# Reading a nanobody interface one substitution at a time

The target was the prophage CP4-57 regulatory protein from Frankiaceae, or possibly one domain of it: MASDSSPGPQWARAEDLVSFGDVRATLGLSRQRANVIVSRRDFPAPWLTTSDGQTRLWRRAEVEVWLDEHRPGWRLP

The starting binder was a nanobody (VHH) of 113 residues: DVQLVESGGGLVQPGGSLRLSCAASESIAGIILMAWYRQGPGEQRELVAVIASDGSTNYADSVKGRFTISRDNAKNMVYLLMSNLRPEDTAVYYCNRGFDGPWGQGTQVTVSS

Structure prediction before any mutation:
Amino acid sequence: MASDSSPGPQWARAEDLVSFGDVRATLGLSRQRANVIVSRRDFPAPWLTTSDGQTRLWRRAEVEVWLDEHRPGWRLP
Amino acid sequence: DVQLVESGGGLVQPGGSLRLSCAASESIAGIILMAWYRQGPGEQRELVAVIASDGSTNYADSVKGRFTISRDNAKNMVYLLMSNLRPEDTAVYYCNRGFDGPWGQGTQVTVSS
């Protein structure tokens, strides 16, 4: 049984989704400040939110478009 | 560590239905997210459906209205009910508790054209 374990940075997820933690890490902001940003009306709506609000997932492509528009240079180390 | 084993794949005609099963080696009640992915011939693996521990779900646009993900915490099972199958649904389907492997062998679904 083959296993594909090639771990890397938090953004190494190959899937279409990112978490609040992923977004916060990318922005380099406190939890409070990042939460203000993801709550903006122009920020993409979460693709999935649990009923208690503790887990929020966004589509990676939508978040990356928003970042390209509002945070030029976000892809740089 | 939870081991996940996919089953229930097979050959089906277009328009048909199939239910995939994902058996977990231990309780899934505390696992926040369970997901199905698929990988078609020559394609990258793509997300199909997600179900959270509170029952919240979402789907890839390509399968909305046709596929239903569910979980049975008492049986430690996650299911994917696939309806109105199309040839483009042909793929190996994988169950995962996260988005970053490890990946099992999956279960093959083939929809004949």
């Amino acid at each position: 049984m083959a296993s594909d374990s090639s771990p890397g940075p938090q953004w190494a997820r190959a899937e279409d989704l990112v978490s609040f933690g992923d977004v916060r890490a990318t922005l380099g902001l406190s939890r409070q400040r990042a939460n203000v940003i993801v709550s903006r009306r122009d920020f993409p709506a979460p693709w999935l939110t649990t009923s208690d609000g503790q887990t929020r997932l966004w589509r990676r492509a939508e978040v990356e478009v928003w970042l390209d528009e509002h945070r030029p240079g976000w892809r740089l180390p | 560590d939870v081991q996940l084993v996919e089953s229930g794949g097979g050959l089906v005609q277009p328009g048909g239905s199939l239910r995939l099963s994902c058996a977990a080696s231990e309780s899934i009640a505390g696992i926040i997210l369970m997901a199905w992915y698929r990988q078609g011939p020559g394609e990258q693996r793509e997300l199909v459906a997600v179900i959270a521990s509170d029952g919240s779900t979402n789907y890839a646009d390509s399968v909305k209205g046709r596929f239903t993900i569910s979980r049975d915490n008492a049986k430690n099972m996650v299911y994917l009910l696939m309806s109105n199958l199309r040839p483009e649904d042909t793929a190996v389907y994988y169950c995962n508790r996260g988005f970053d492997g490890p990946w099992g062998q999956g279960t093959q679904v083939t929809v004949s054209s």

The site on the target comprised helical D16, the strand residues L17, W47, L48, T49, T55 and L57, and the loop residues T50, S51 and D52. It thus offered both nonpolar side chains and hydrogen-bonding groups.

All structures and binding changes described here were computed, and none was measured in the lab. Residues are numbered sequentially along each chain, without an antibody numbering scheme. Each mutant was compared with the parent sequence, meaning the best design up to that point.

## Across the binder's three loops

The first mutant combined L to H at position 33, in CDR1, with D to N at position 54, in CDR2. The starting design could not be placed reliably on the target, so neither old residue had known contacts. Versus the parent sequence, the mutant was predicted to be the weaker binder. Its placement was also uncertain, leaving no contacts to explain the result or to divide it between the substitutions.

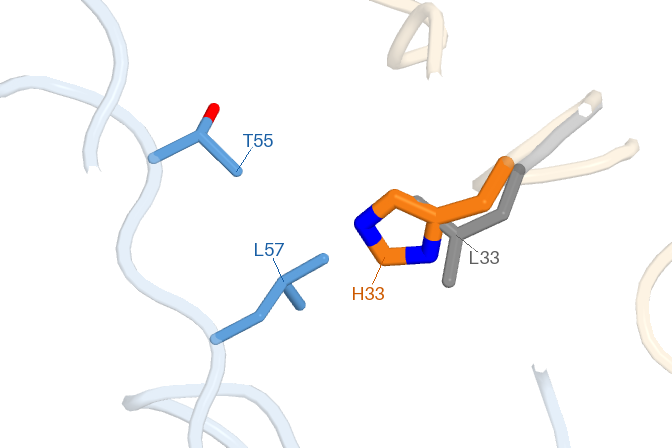
L to H at position 33 near target T55 and L57, with the parent overlaid on the mutant's pose, the old side chain gray, the new one orange and target residues blue. In every panel, a dashed line is a polar contact in that particular model; the text goes by what most predictions agree on, which may be fewer bonds.

Next came V to I at position 50, in CDR2, and F to A at position 99, in CDR3, again with no established partners for the old residues. The predicted effect on binding was unfavorable. One substitution added a methylene group and the other removed an aromatic ring, but without a dependable pose neither could be blamed.

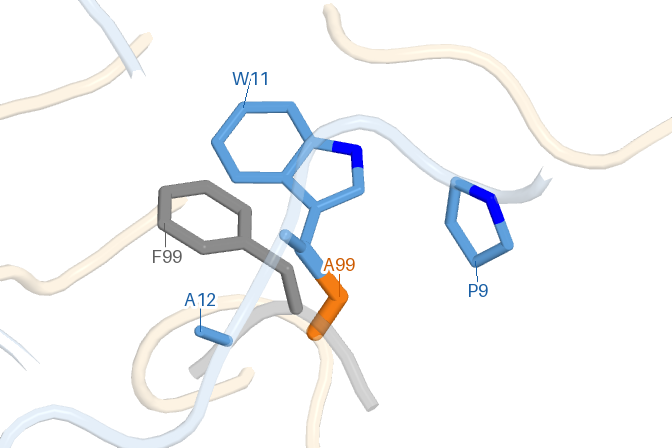
F to A at position 99 near target P9, W11 and A12, with the parent overlaid on the mutant's pose.

Two CDR2 neighbors, their contacts equally unknown, were then changed together: S to L at position 56 and T to Y at position 57. This mutant was expected to bind less avidly than the parent sequence. Both side chains had grown, but the pose remained unresolved and offered no explanation. The starting sequence stayed the parent.

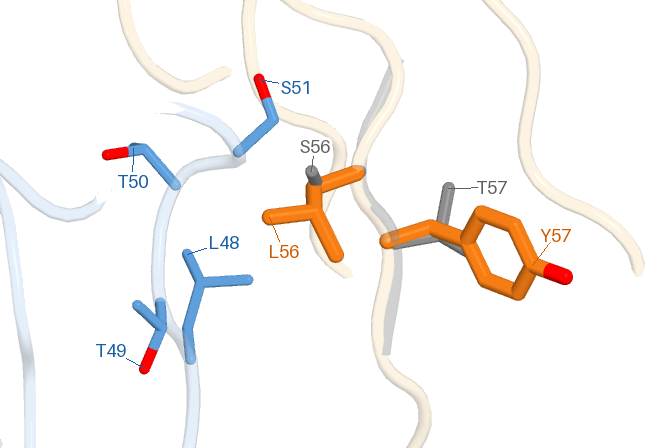
S to L at position 56 and T to Y at position 57 beside target L48 to S51, with the parent overlaid on the mutant's pose.

## The CDR3 loop

F to M at position 99 replaced a rigid ring, which had no assigned partner, with a flexible nonpolar chain. The mutant was predicted to be the stronger binder and became the parent sequence. A defined pose now appeared, in which binder M99 lay against target R13, L17 and L57 and formed a backbone-to-backbone hydrogen bond with target A14. Methionine can adapt to an uneven surface, which may have helped this particular version of the loop settle onto the two leucines.

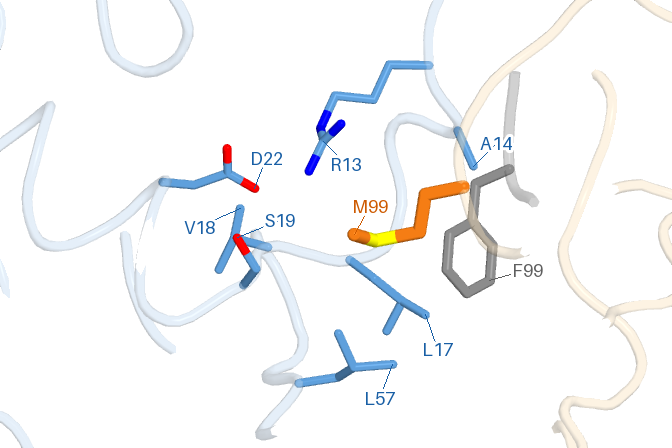
F to M at position 99, with target residues including R13, A14, L17 and L57.

G to E at position 101 added an acidic side chain where the glycine had only grazed target W11 and A12. The computed effect on binding was strongly unfavorable, and M99 remained the only change carried forward. The mutant no longer had a reliable pose. In this arrangement the loop may have passed too close to the target to accommodate glutamate, or may have needed glycine's backbone freedom.

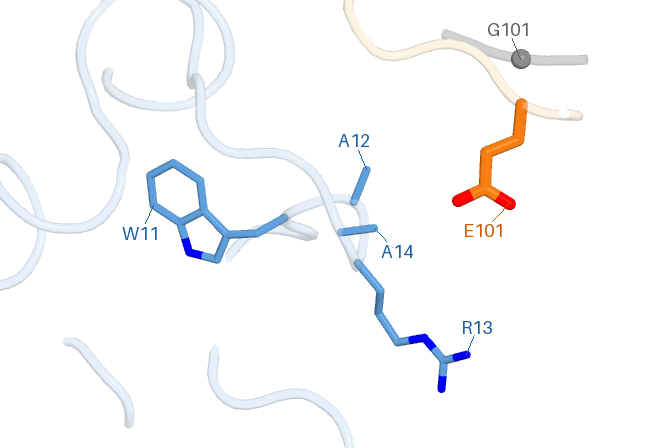
G to E at position 101, with target W11, A12, R13 and A14.

G to L at position 98 altered another CDR3 glycine, one with no consistent target contact. The mutant was expected to bind more avidly and became the parent sequence. Binder L98 nestled against target L17 and L57, and the pose shifted. Binder M99 lost its contact with target R13, while the binder's framework residue L47 lost both its packing and its backbone hydrogen bond with target D16. Burying leucine against leucine plausibly outweighed these losses. Because the whole binder moved, the surroundings of other CDR3 residues changed too.

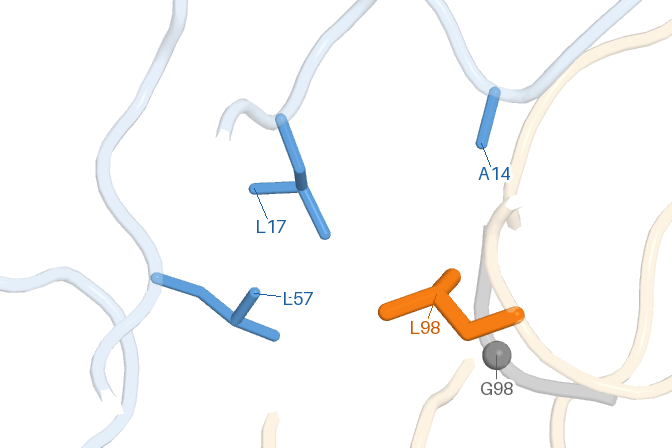
G to L at position 98, with target A14, L17 and L57.

## CDR2 and the target segment from W47 to S51

D to W at position 54 replaced an aspartate that rested on target T50 and hydrogen-bonded to target S51, including its backbone. Versus the parent sequence, the mutant was predicted to be a much weaker binder. It could not be positioned with confidence. A small carboxylate is well suited to accepting hydrogen bonds from a serine-containing loop, and the bulky indole presumably could neither replace those bonds nor fit the space.

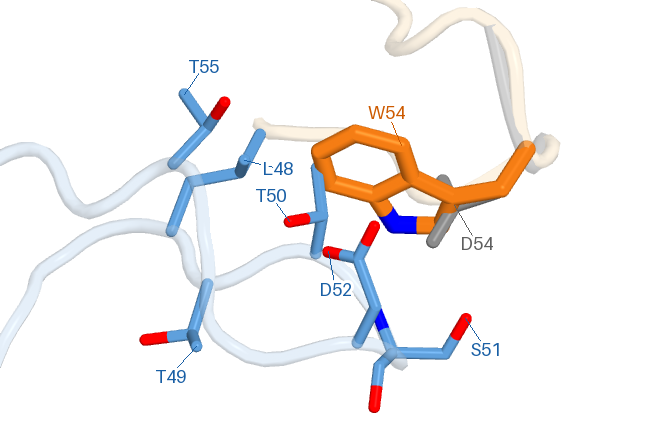
D to W at position 54 near target T50, S51 and D52, with the mutant overlaid on the parent's pose.

N to R at position 58 changed a residue that lay against target W47 and hydrogen-bonded to its backbone. The predicted effect on binding was strongly unfavorable, and no trustworthy pose remained. Arginine can also donate hydrogen bonds, but its charged group sits at the end of a much longer chain. It probably could not reach the backbone with the geometry of the short amide.

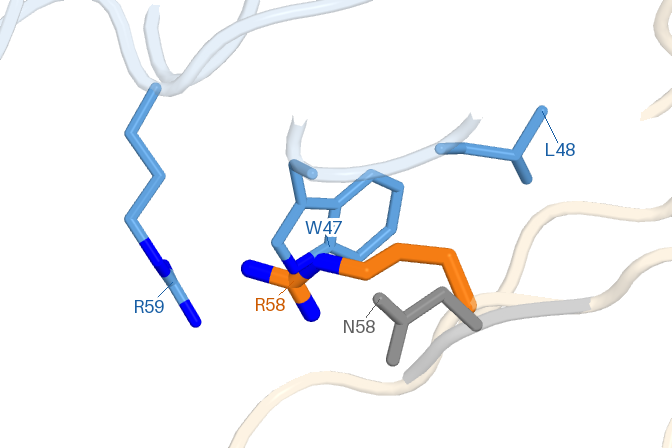
N to R at position 58 near target W47, L48 and R59, with the mutant overlaid on the parent's pose.

V to T at position 50 exchanged a methyl group for a hydroxyl in a side chain packed against target W47 and L48. The mutant was expected to bind far less avidly than the parent sequence. Its placement became uncertain. Since valine and threonine have almost the same shape, polarity was the likely cause: a hydroxyl buried among nonpolar groups gives up water without gaining a partner.

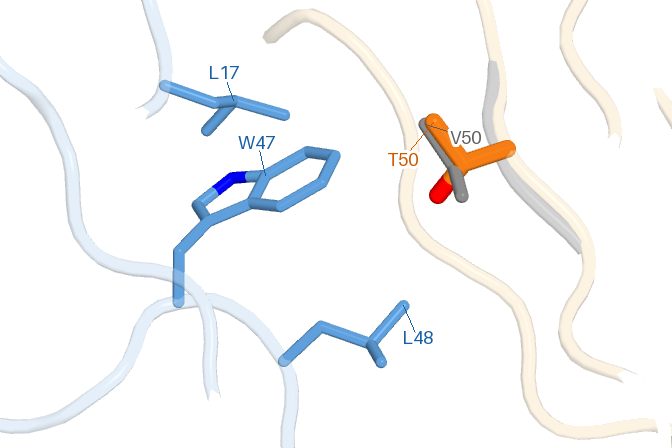
V to T at position 50 near target L17, W47 and L48, with the mutant overlaid on the parent's pose.

N to G at position 58 removed the side chain of the residue that packed and hydrogen-bonded at target W47. This mutant was predicted to be a much weaker binder. Binder G58 merely brushed target W47 and L48, and the hydrogen bond was gone. Taken with the arginine result, this suggested that asparagine made a specific contribution that neither a longer side chain nor an empty space could supply.

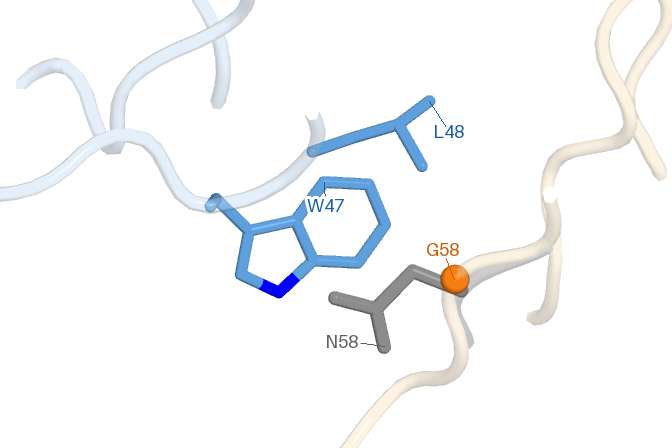
N to G at position 58, with target W47 and L48.

A to L at position 52 enlarged a residue that had made only slight contact with target T50. The computed effect on binding was strongly unfavorable, and the model could no longer settle on a pose. Leucine may have crowded the target or distorted the binder loop carrying D54. A light contact did not necessarily mean that there was room to fill.

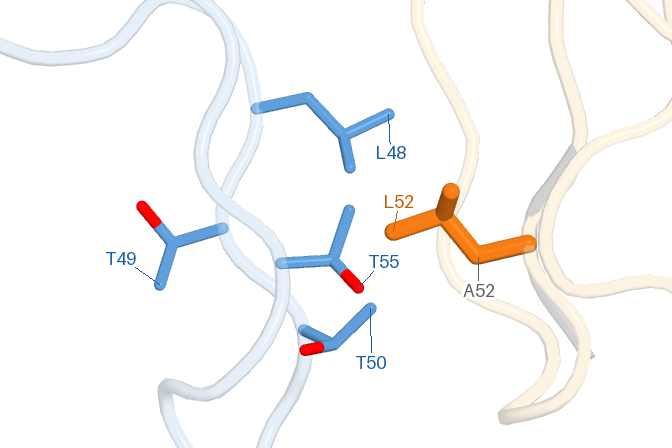
A to L at position 52 near target L48, T49, T50 and T55, with the mutant overlaid on the parent's pose.

V to Y at position 50 put an aromatic ring in place of the valine that met target W47 and L48. The mutant was expected to bind far less avidly, and it too lacked a dependable pose. Tyrosine was probably too large, and it also carried a hydroxyl. Along with the threonine result, this pointed to a need for a side chain both compact and nonpolar. The parent sequence still differed from the start only by L98 and M99.

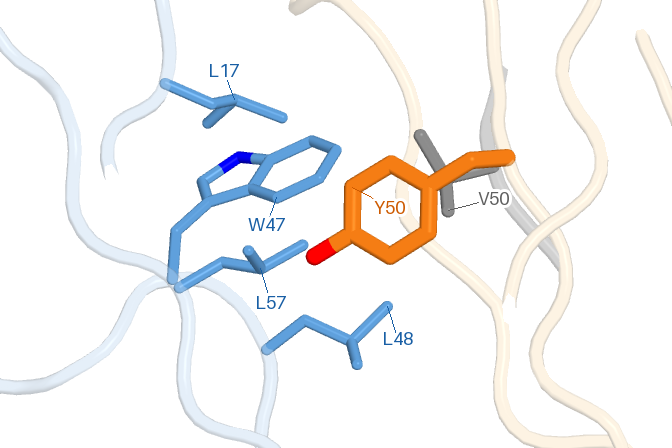
V to Y at position 50 near target L17, W47, L48 and L57, with the mutant overlaid on the parent's pose.

## The loops around target T55, L48 and L57

I to D at position 32, in CDR1, replaced a nonpolar side chain that leaned on target T55. Versus the parent sequence, the mutant was predicted to be the weaker binder and was set aside. Binder D32 formed a hydrogen bond with target T55, and the pose shifted. Threonine offers both a methyl group and a hydroxyl, but here the new bond apparently did not repay the lost packing and the cost of drawing a charge away from water.

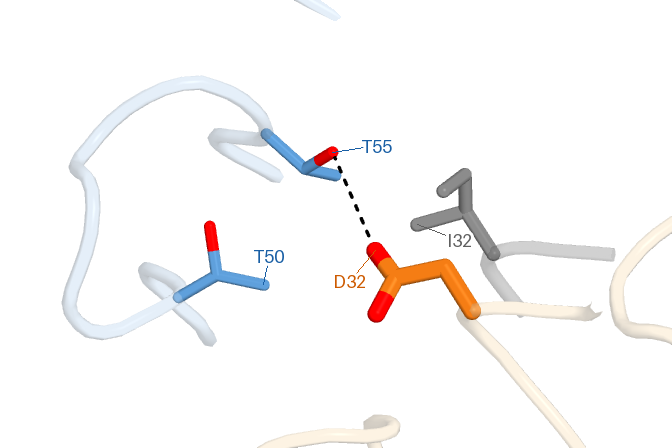
I to D at position 32, with target T50 and T55.

S to V at position 56 changed a CDR2 serine that skimmed target L48, T49, T50 and S51. The predicted effect on binding was favorable, and V56 entered the parent sequence. The valine packed against target L48, so a compact nonpolar contact had probably improved on several glancing ones. Leucine at this position had fared differently, but it had been paired with another substitution in a binder with no settled pose.

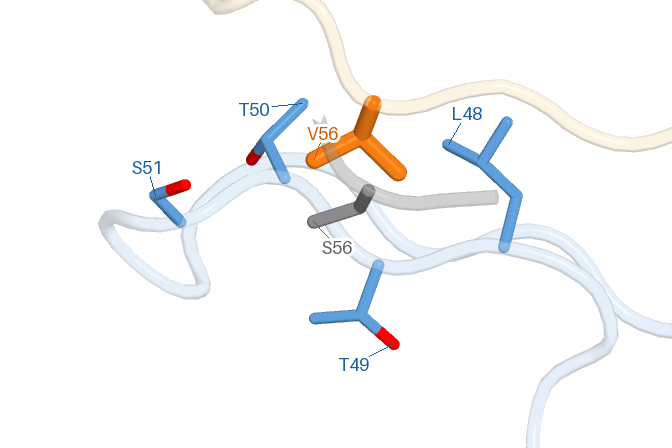
S to V at position 56, with target L48, T49, T50 and S51.

M to F at position 99 was combined with G to E at position 101. By this stage binder M99 only grazed target P9, S19, D22 and L57, and binder G101 only grazed target P9. The mutant was expected to bind more avidly, and both substitutions were kept. Binder F99 packed against target L17 and L57, while binder E101 made no lasting target contact.

The ring's packing offered a plausible explanation, although neither substitution was isolated in this parent. Both results ran against earlier ones, when methionine had outdone phenylalanine and glutamate had been very costly. The shift that accompanied L98 may have given the ring a better seat and moved position 101 clear of the target.

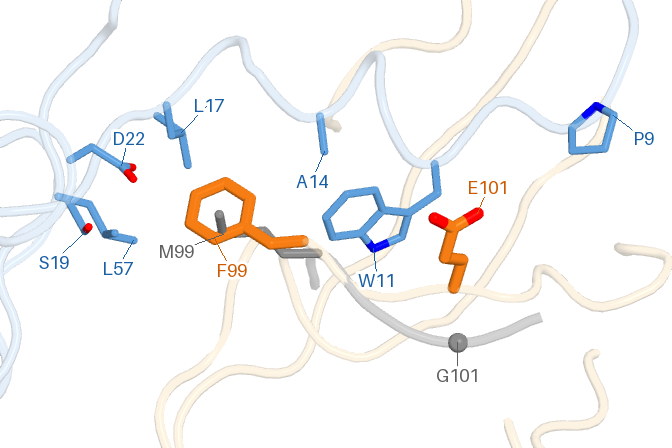
M to F at position 99 and G to E at position 101, with target residues including P9, L17 and L57.

R to T at position 97 shortened and neutralized a CDR3 residue that had no persistent target contact. The mutant was predicted to be the weaker binder, so the arginine stayed. The threonine had no persistent contact either, yet the pose shifted. Contacts did not explain this result, though binder R97 may have helped to shape the loop.

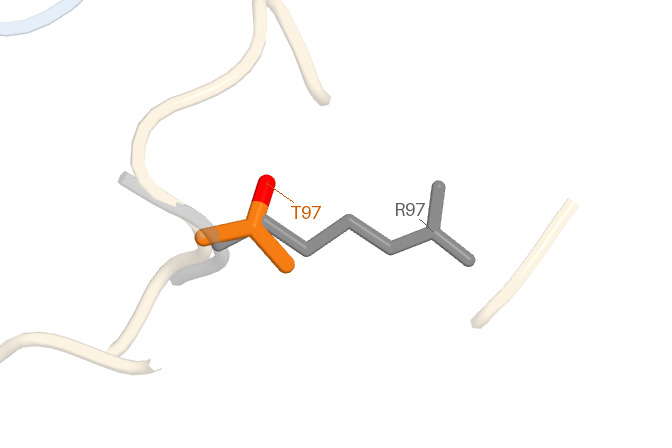
R to T at position 97, with the parent overlaid on the mutant's pose and no target residue near enough to be drawn.

V to Y at position 56 was paired with D to L at position 100. The valine had packed against target L48, whereas the aspartate had no regular target partner. The computed effect on binding was strongly unfavorable, and neither substitution was kept. The pose shifted, binder Y56 only skimmed target L48, T49 and S51, and binder L100 found no steady partner. The ring may have fitted poorly where valine had sat, but an effect of L100 on CDR3 could not be excluded.

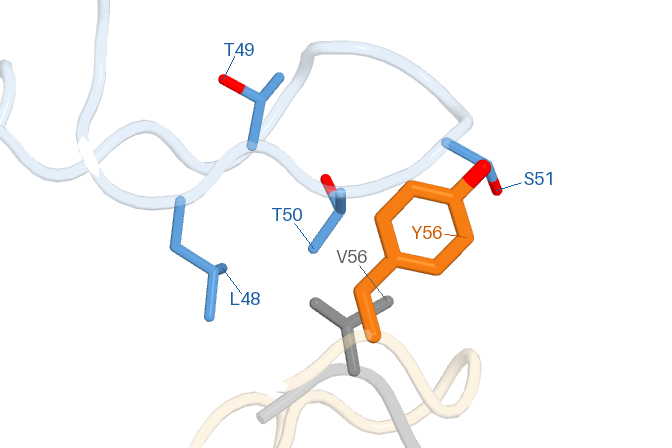
V to Y at position 56, with target L48, T49, T50 and S51.

## The whole interface

The best design overall was the mutant that brought in F99 and E101 together: DVQLVESGGGLVQPGGSLRLSCAASESIAGIILMAWYRQGPGEQRELVAVIASDGVTNYADSVKGRFTISRDNAKNMVYLLMSNLRPEDTAVYYCNRLFDEPWGQGTQVTVSS

It differed from the start by S to V at position 56, G to L at position 98 and G to E at position 101, since position 99 had returned to phenylalanine. It was predicted to bind far better than the starting design, although the modelled interface was only moderately confident.

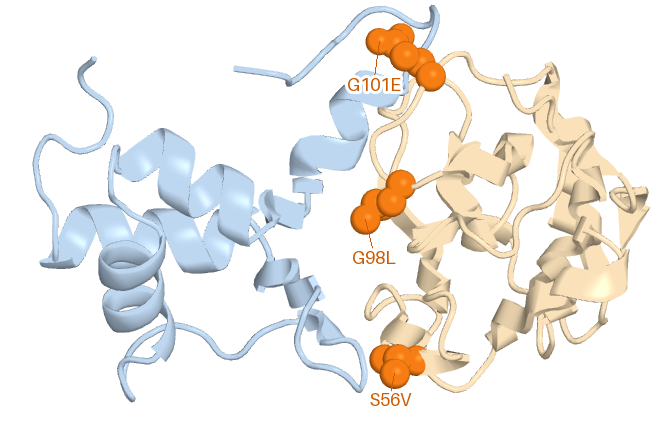
The final complex, with the target pale blue, the binder pale orange and the side chains that differ from the start shown as orange spheres.

## What this target wants from a binder

The predictions favored nonpolar cover for target L17 and L57, supplied by binder L98 and F99. Binder L33 added packing on target T55 and L57, and binder L47 on target L17 and W47, though neither was varied alone. Compact nonpolar side chains were favored at binder position 50, against target W47 and L48, and at position 56, against target L48. Short polar side chains suited the hydrogen-bonding sites, with binder D54 meeting target S51 and binder N58 meeting the backbone of target W47.

The predictions argued against bulk at binder positions 52 and 54, a polar or large side chain at 50, aspartate at 32, and either arginine or glycine at 58. They also favored keeping binder R97 despite its lack of target contacts. Preferences at binder positions 99 and 101 appeared to depend on the surrounding sequence, so both would need reassessment after any change of pose.